The target was galactoside O-acetyltransferase LacA from Clostridium.

Target sequence: MKGKIYFAAYLINQKKNSWFYKNLFRAFGAKIGHNIVFANKPEVCGYIDNISIGDSCFIDKNVVFVVNKEGKLKIGNNTLLSYNTILNAGIGSISIGSNIMIAANTYIITNDHNVKENLSVRNSSHIIQDVVIEDNVWIGCNCSILKGVTIGEGSIIGAGSVVIKDIPPYSIAVGSPCRVIKKRYDKDILIKKLKDEGYDLKKIDNIVESIVY

Starting minibinder sequence: STEEKIIEALEEIDEEEDKKAEKVIEKKNEEAKKNPDKKGEIVIKMLATLVIMDFMIMLKLVLRVLKILQ

Predicted starting complex, target first:
């Protein structure tokens, strides 16, 4: 059947691209785990040896990695970056954890210009603050994650959001500017789920304390 | 299923070829450490090796899938 032949050709192409680009990254000093999919040629601007990607990640089409000499661009395990996502650590660092989905057309940046310094913003210096996306986060499409933001573990960011402040764990946040609109779980349910996942009681207490119920 | 056989076979080839690539990269990195004045030449040769392997891997993937589909 022609449908099965096309599917086989699609898999062959995906596997070949993934093999070539993961080994190209390794050859230039990046730390790349196993079972990585590169759906197309990834774009790297800067210091490829400051990139690390864990196991079982999917890097979709037109993902861009911008990484400076002094910083790091780290991605954990089992994480999906959907197409046209830009990780801009041109100055500073981005840390993306494990079990994360970042949907299409999302922009993450660690820097800004100091708008109070000079009348010409172009002639003004940068403000640099690292971005951290913790484990089990889901970021919707067309989001902007700005400098210095930490998105707490297990949180969901609605599509089209502009995140300018930290988001607590296990929260649902939307909007421009992004704000928390609800919790993922009732407190008792969250505690049970964290215990079932093997979290120790001290860590559970820290997570729960950071959430406003 | 036929699709599952294809996926497994392609993963097997990927793992095998990754091990070969890791050895090539490791050998070239060691050579660059011993010969820092030739580092640029060594990187170019490493890239050429990976390009050749990439071509051969395409052939292996196609042939394995054709065998499964027959």
């Amino acid at each position: 059947m022609k449908g099965k032949i096309y599917f086989a050709a699609y898999l062959i192409n995906q596997k070949k691209n993934s093999w070539f680009y993961k080994n190209l990254f390794r050859a230039f000093g990046a730390k790349i785990g196993h079972n990585i999919v590169f759906a197309n040629k990834p774009e790297v601007c800067g210091y490829i040896d400051n990139i690390s990607i864990g196991d079982s990640c999917f890097i979709d089409k037109n993902v861009v990695f911008v990484v400076n000499k002094e910083g790091k661009l780290k991605i954990g395990n089992n994480t999906l970056l959907s197409y046209n996502t830009i990780l801009n650590a041109g100055i500073g660092s981005i840390s993306i954890g494990s079990n994360i989905m970042i949907a299409a057309n999302t922009y993450i940046i660690t820097n800004d210009h100091n708008v109070k310094e000079n009348l010409s913003v172009r002639n003004s210096s940068h403000i640099i603050q690292d971005v951290v996306i913790e484990d089990n986060v889901w970021i919707g499409c067309n989001c902007s994650i700005l400098k210095g933001v930490t998105i707490g573990e297990g949180s969901i960011i609605g599509a089209g959001s502009v995140v300018i402040k930290d988001i607590p764990p296990y929260s649902i946040a939307v909007g421009s500017p992004c704000r928390v609109i609800k919790k993922r779980y009732d407190k008792d349910i969250l505690i049970k789920k964290l215990k079932d996942e093997g979290y120790d009681l001290k860590k559970i207490d820290n997570i729960v304390e950071s959430i406003v119920y | 299923s036929t699709e599952e056989k294809i996926i497994e076979a392609l993963e097997e080839i990927d793992e095998e070829e990754d091990k070969k690539a890791e050895k090539v990269i490791e050998k070239k990195n060691e050579e660059a450490k011993k010969n820092p004045d030739k580092k640029g030449e060594i990187v170019i040769k490493m890239l050429a090796t990976l390009v050749i392997m990439d071509f051969m891997i395409m052939l292996k993937l196609v042939l394995r899938v054709l065998k499964i589909l027959q």

Every structure and outcome below reflects a computational prediction of the interface, not a laboratory measurement.

The first variant carried p.Leu47Ser/p.Asp54Glu, both in the binder's second helix. Leu47 had rested on target Phe28, while Asp54 had lain against target Lys16, Trp19 and Phe20 and formed a salt bridge with the lysine. Predicted binding resembled that of the starting design, which remained the baseline. Glu54 kept the salt bridge but left Trp19, and Ser47 only grazed target Leu24 and Phe28. Preserving the charge pair may have helped hold the interface.

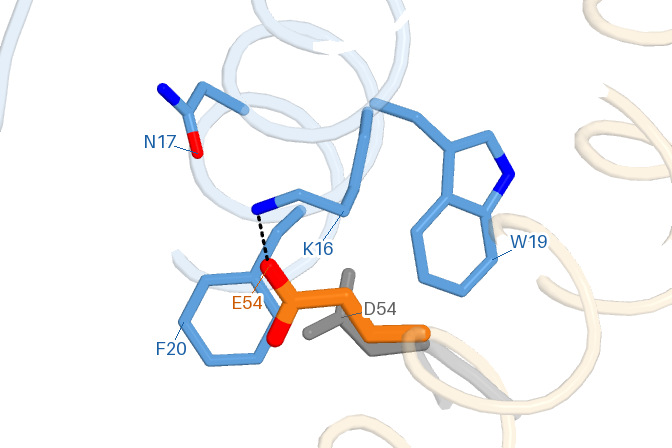
Binder p.Asp54Glu is shown with target Lys16, Asn17, Trp19 and Phe20, the old side chain in gray, the new in orange and the target residues in blue. Only one of the repeated predictions is pictured each time, with dashes for its possible hydrogen bonds; the text follows the consensus of the predictions, so the two can differ.

In p.Leu50Asp/p.Asp54Tyr, the binder exchanged a leucine lying against target Asn23 and the aspartate paired with target Lys16. Introducing these mutations sharply lowered predicted affinity. The binder could not be placed reliably, so there were no new contacts to interpret. Burying a charge at position 50 or crowding position 54 could each have been responsible.

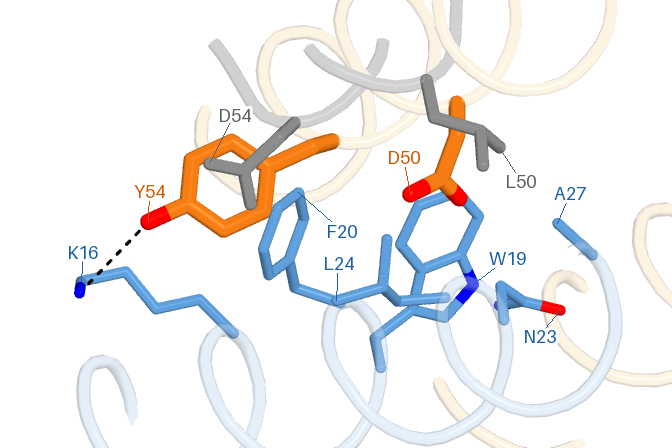
Binder p.Leu50Asp/p.Asp54Tyr is shown with target residues including Lys16, Trp19, Phe20 and Asn23.

Next, p.Asp54His/p.Met58Phe altered two binder residues a helical turn apart, both of which had touched target Lys16. Against the baseline, modelled binding was stronger, and both mutations were carried forward. His54 gave up the salt bridge but hydrogen-bonded to the Lys16 backbone and stayed against target Trp19 and Phe20. Phe58 reached target Ile12 as well as Lys16, and binder Leu61 picked up target Lys15. The hydrogen bond and the broader nonpolar cover may both have contributed.

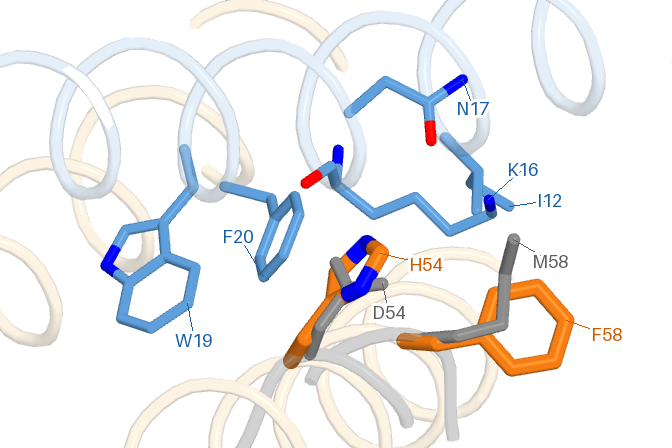
Binder p.Asp54His/p.Met58Phe is shown with target Ile12, Lys16, Asn17, Trp19 and Phe20.

The p.Glu15Lys/p.Leu61Met variant changed a first-helix glutamate with no lasting target contact and a second-helix leucine touching target Ile12, Lys15 and Lys16. In silico, affinity improved, and this variant became the baseline. Met61 met the same residues, binder Lys15 found no regular partner, and binder His54 gained a hydrogen bond to target Asn17. The flexible methionine may have let the helix settle differently, but the contacts did not reveal which mutation mattered.

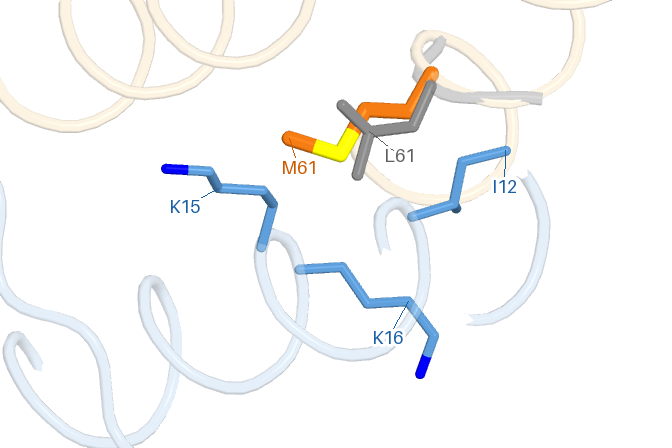
Binder p.Leu61Met is shown with target Ile12, Lys15 and Lys16.

With p.Glu17Asp/p.Phe58Met, the binder shortened a first-helix glutamate that had met target Trp19 through packing and a backbone hydrogen bond, and replaced the ring spanning target Ile12 and Lys16. Computed binding deteriorated, so the baseline stood. Asp17 kept both Trp19 interactions, whereas Met58 no longer reached Ile12. That loss was a plausible cause, apparently not offset by a new salt bridge between binder Glu22 and target Arg26.

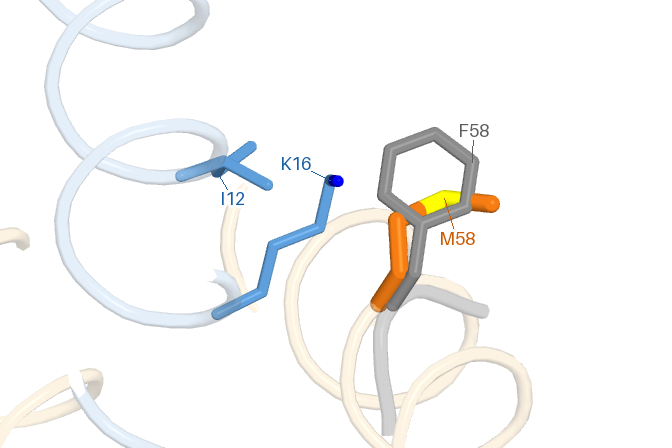
Binder p.Phe58Met is shown with target Ile12 and Lys16.

The pair p.His54Ile/p.Ile57Lys lay midway along the second helix. His54 had hydrogen-bonded to target Asn17 and the Lys16 backbone, and Ile57 had leaned on target Trp19. Predicted affinity fell steeply relative to the baseline. Ile54 touched target Lys16, Trp19 and Phe20, but its side chain could make neither hydrogen bond. Lys57 stayed on Trp19 and bonded to the backbone of target Lys15. The binder's first helix gained contacts, while its Val51 and Val62 lost target Phe20 and Ile12, respectively, suggesting a shift to a poorer fit.

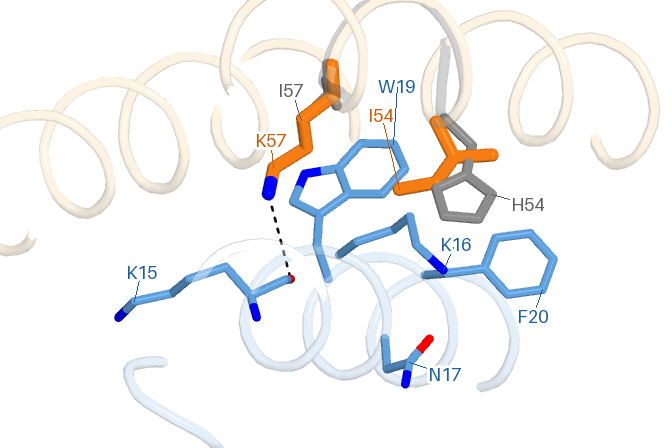
Binder p.His54Ile/p.Ile57Lys is shown with target Lys15, Lys16, Asn17, Trp19 and Phe20.

In p.Glu22Gln/p.His54Gln, the same hydrogen-bonding histidine was replaced along with a first-helix glutamate that had only brushed target Arg26 and His34. Modelled binding resembled that of the baseline, which was retained. Gln54 reproduced the bonds to target Asn17 and the Lys16 backbone, and Gln22 settled against Arg26. A glutamine amide can mimic the hydrogen bonding of histidine, so those bonds probably mattered more than the ring itself.

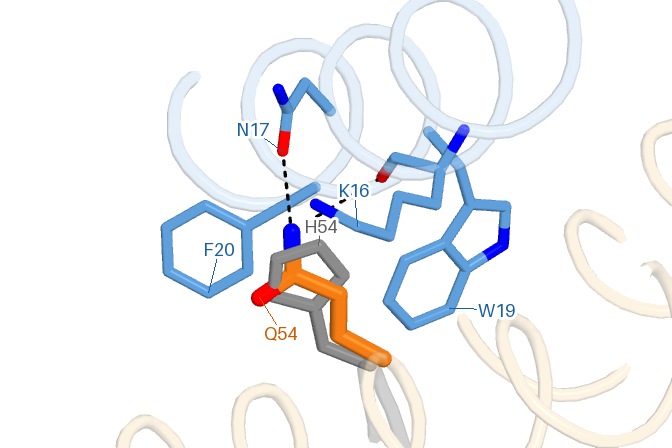
Binder p.His54Gln is shown with target Lys16, Asn17, Trp19 and Phe20.

The p.Leu47Gly/p.Leu50Ala variant replaced the binder leucines that had contacted target Phe28 and Asn23, respectively. These mutations greatly lowered computed affinity. Gly47 had no persistent contact, Ala50 merely skimmed target Phe20, and binder Ile7 and Val51 lost target Phe7 and Phe20. Since serine had been tolerated at position 47, the missing bulk of Leu50 was a likely factor, although glycine could also have destabilized the helix.

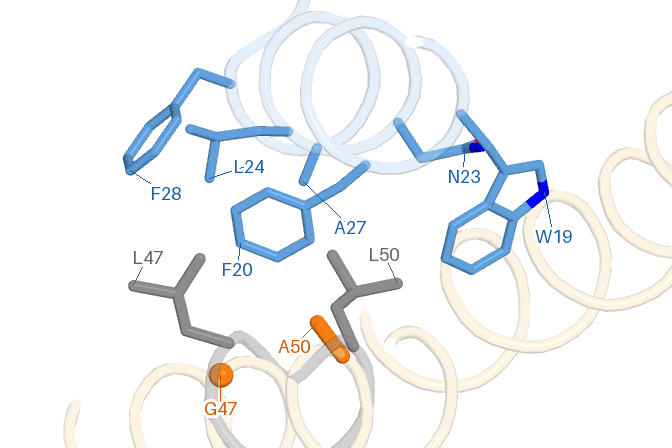
Binder p.Leu47Gly/p.Leu50Ala is shown with target residues including Phe20, Asn23, Leu24 and Phe28.

Then came p.Glu11Arg/p.Val62Leu. In the first helix, Glu11 had lightly touched target Lys15 and Asn35, and in the second, Val62 had sat against target Ile12. Compared with the baseline, predicted binding was equivalent, and neither mutation was kept. Arg11 made only glancing contact with Asn35, as did Leu62 with Ile12, suggesting that these peripheral positions had some latitude.

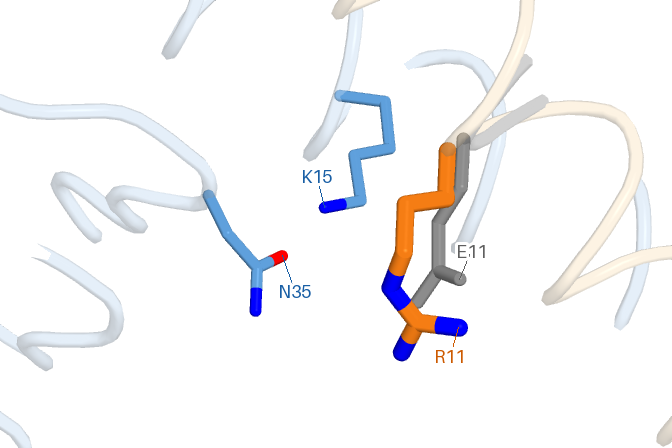
Binder p.Glu11Arg is shown with target Lys15 and Asn35.

The p.Glu4Asp/p.Arg64Lys variant changed one residue near each end of the binder, neither in regular contact with the target. In silico, affinity was on par with the baseline, which stayed in place. The new side chains kept the original charges and likewise found no partner, which probably explained the result.

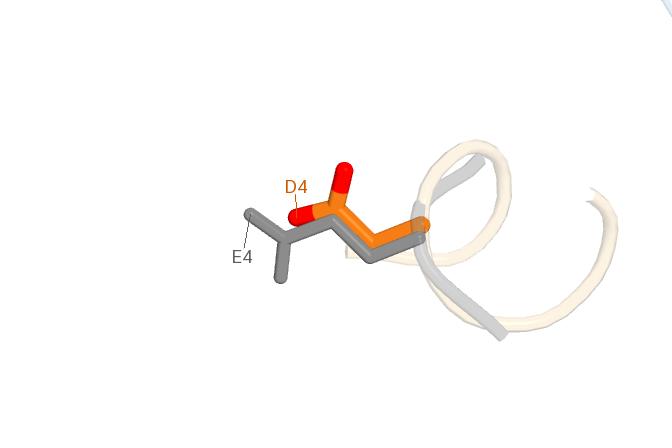
Binder p.Glu4Asp is shown, with no target residue near enough to draw.

In p.Glu22Ile/p.Val43Phe, the binder exchanged the glutamate at the fringe of target Arg26 and His34 and a second-helix valine touching target Phe28. Predicted binding improved, and both mutations joined the baseline. Ile22 lay against Arg26, while Phe43 covered target Ala27 as well as Phe28. An arginine's hydrocarbon stem offers nonpolar surface, so fuller hydrophobic packing at either site could have produced the gain.

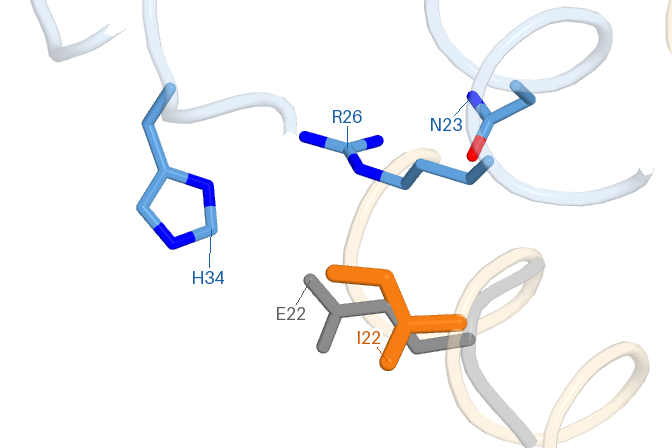
Binder p.Glu22Ile is shown with target Asn23, Arg26 and His34.

The p.Glu8Lys/p.Glu41Lys variant reversed one charge on each binder helix, at positions without sustained target contact. Computed affinity stayed level, and the baseline was unchanged. Neither lysine engaged the target, suggesting that charge at these sites counted for little.

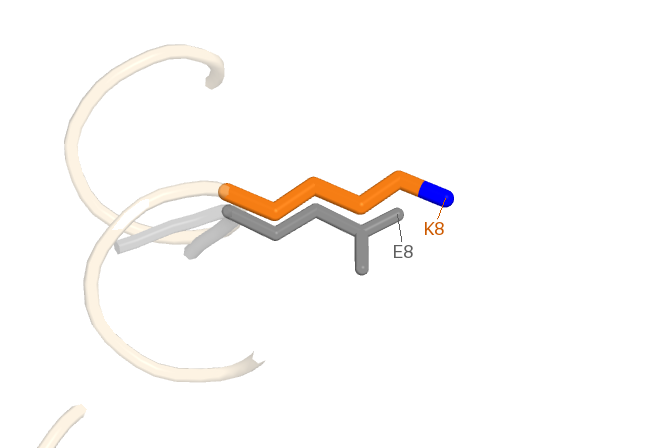
Binder p.Glu8Lys is shown, with no target residue within drawing range.

With p.Asp14Gln/p.Leu50Tyr, the binder replaced a first-helix aspartate salt-bridged to target Lys22 and the leucine beside target Asn23. Modelled binding trailed far behind that of the baseline. Gln14 hydrogen-bonded to target Lys22 and the Lys15 backbone and touched Trp19, while Tyr50 still met Asn23. Binder Glu11 gained a salt bridge to target Lys15, and binder Asp18 lost its hydrogen bond to target His34. The contacts alone did not explain so large a drop, though the lost Lys22 charge pair or an ill-fitting tyrosine might have.

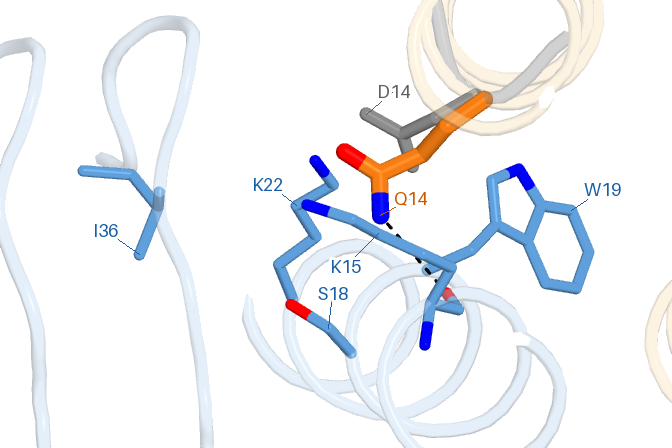
Binder p.Asp14Gln is shown with target residues including Lys15, Trp19 and Lys22.

Both mutations in p.Glu3Asp/p.Glu17Gln lay in the first helix, where Glu3 had touched target Lys4 and Phe7, and Glu17 had engaged target Trp19. Introducing them left predicted affinity about the same, and the baseline was kept. Asp3 retained only Phe7, and Gln17 preserved the packing and backbone hydrogen bond with Trp19. Position 17 therefore seemed not to require a negative charge.

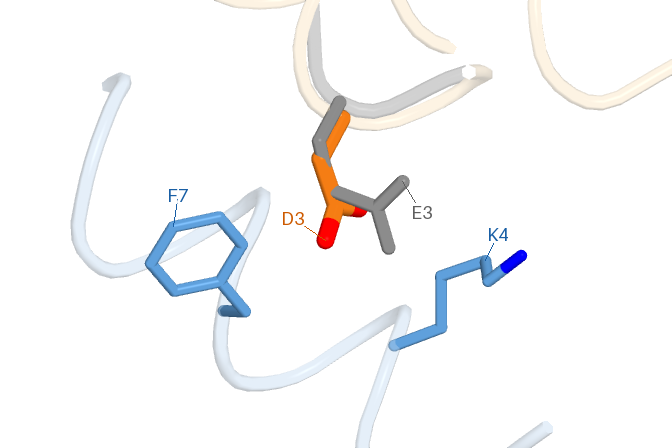
Binder p.Glu3Asp is shown with target Lys4 and Phe7.

The p.Glu3Pro/p.Leu10Tyr variant changed the same Glu3 and a first-helix leucine nestled among target Leu11, Ile12 and Lys15. Against the baseline, computed binding was much weaker. Pro3 made no stable contact, and Tyr10 kept Ile12 and Lys15 but lost Leu11. Binder Ile6 and Ile7 picked up target Ala8 and Leu11, while binder Asp18 lost its bond to target His34. The bulkier tyrosine may have displaced the helix, or proline may have altered its first turn.

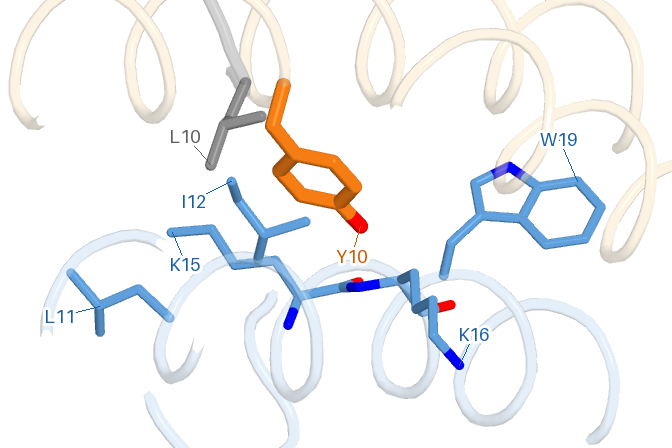
Binder p.Leu10Tyr is shown with target Leu11, Ile12, Lys15, Lys16 and Trp19.

The best design overall carried p.Glu15Lys/p.Glu22Ile/p.Val43Phe/p.Asp54His/p.Met58Phe/p.Leu61Met. It was predicted to bind far better than the start, with a confidently modelled interface.

Final sequence: STEEKIIEALEEIDKEEDKKAIKVIEKKNEEAKKNPDKKGEIFIKMLATLVIMHFMIFLKMVLRVLKILQ

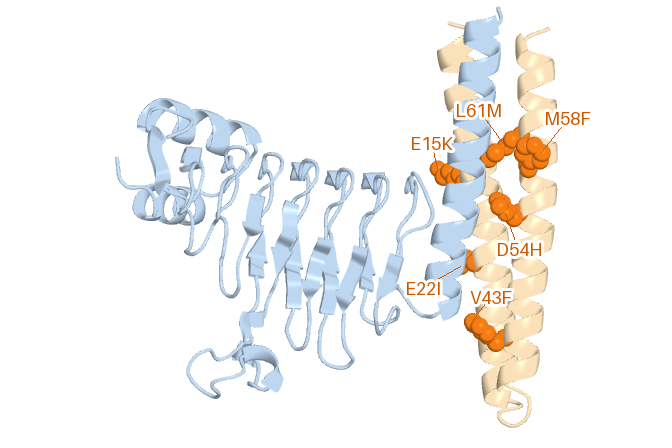
The final complex is shown with the target in pale blue, the binder in pale orange and the side chains that differ from the start as orange spheres.

Taken together, the predictions favored two binder helices covering the nonpolar patches of the target's helical face. Binder Leu10, Phe58 and Met61 gathered around target Ile12, binder Met53 and Ile57 lay on target Trp19, and binder Ile22 and Phe43 covered the target stretch from Arg26 to Phe28. Among polar contacts, the predictions favored a hydrogen-bonding histidine or glutamine at binder position 54, facing target Asn17 and the Lys16 backbone. The best design also kept binder Asp14 and Asp18 paired with target Lys22, with Asp18 reaching Arg26 too.

The predictions also favored keeping a medium-sized hydrophobic side chain at binder position 50, since every variant that replaced this leucine, whether with aspartate, alanine or tyrosine, fared far worse. Other combinations to avoid were isoleucine at 54 with lysine at 57, and proline at 3 with tyrosine at 10. The substitutions tried at binder positions 4, 8, 41 and 64, away from the interface, made little difference. Because mutations always came in pairs, each preference at a single position remained an inference.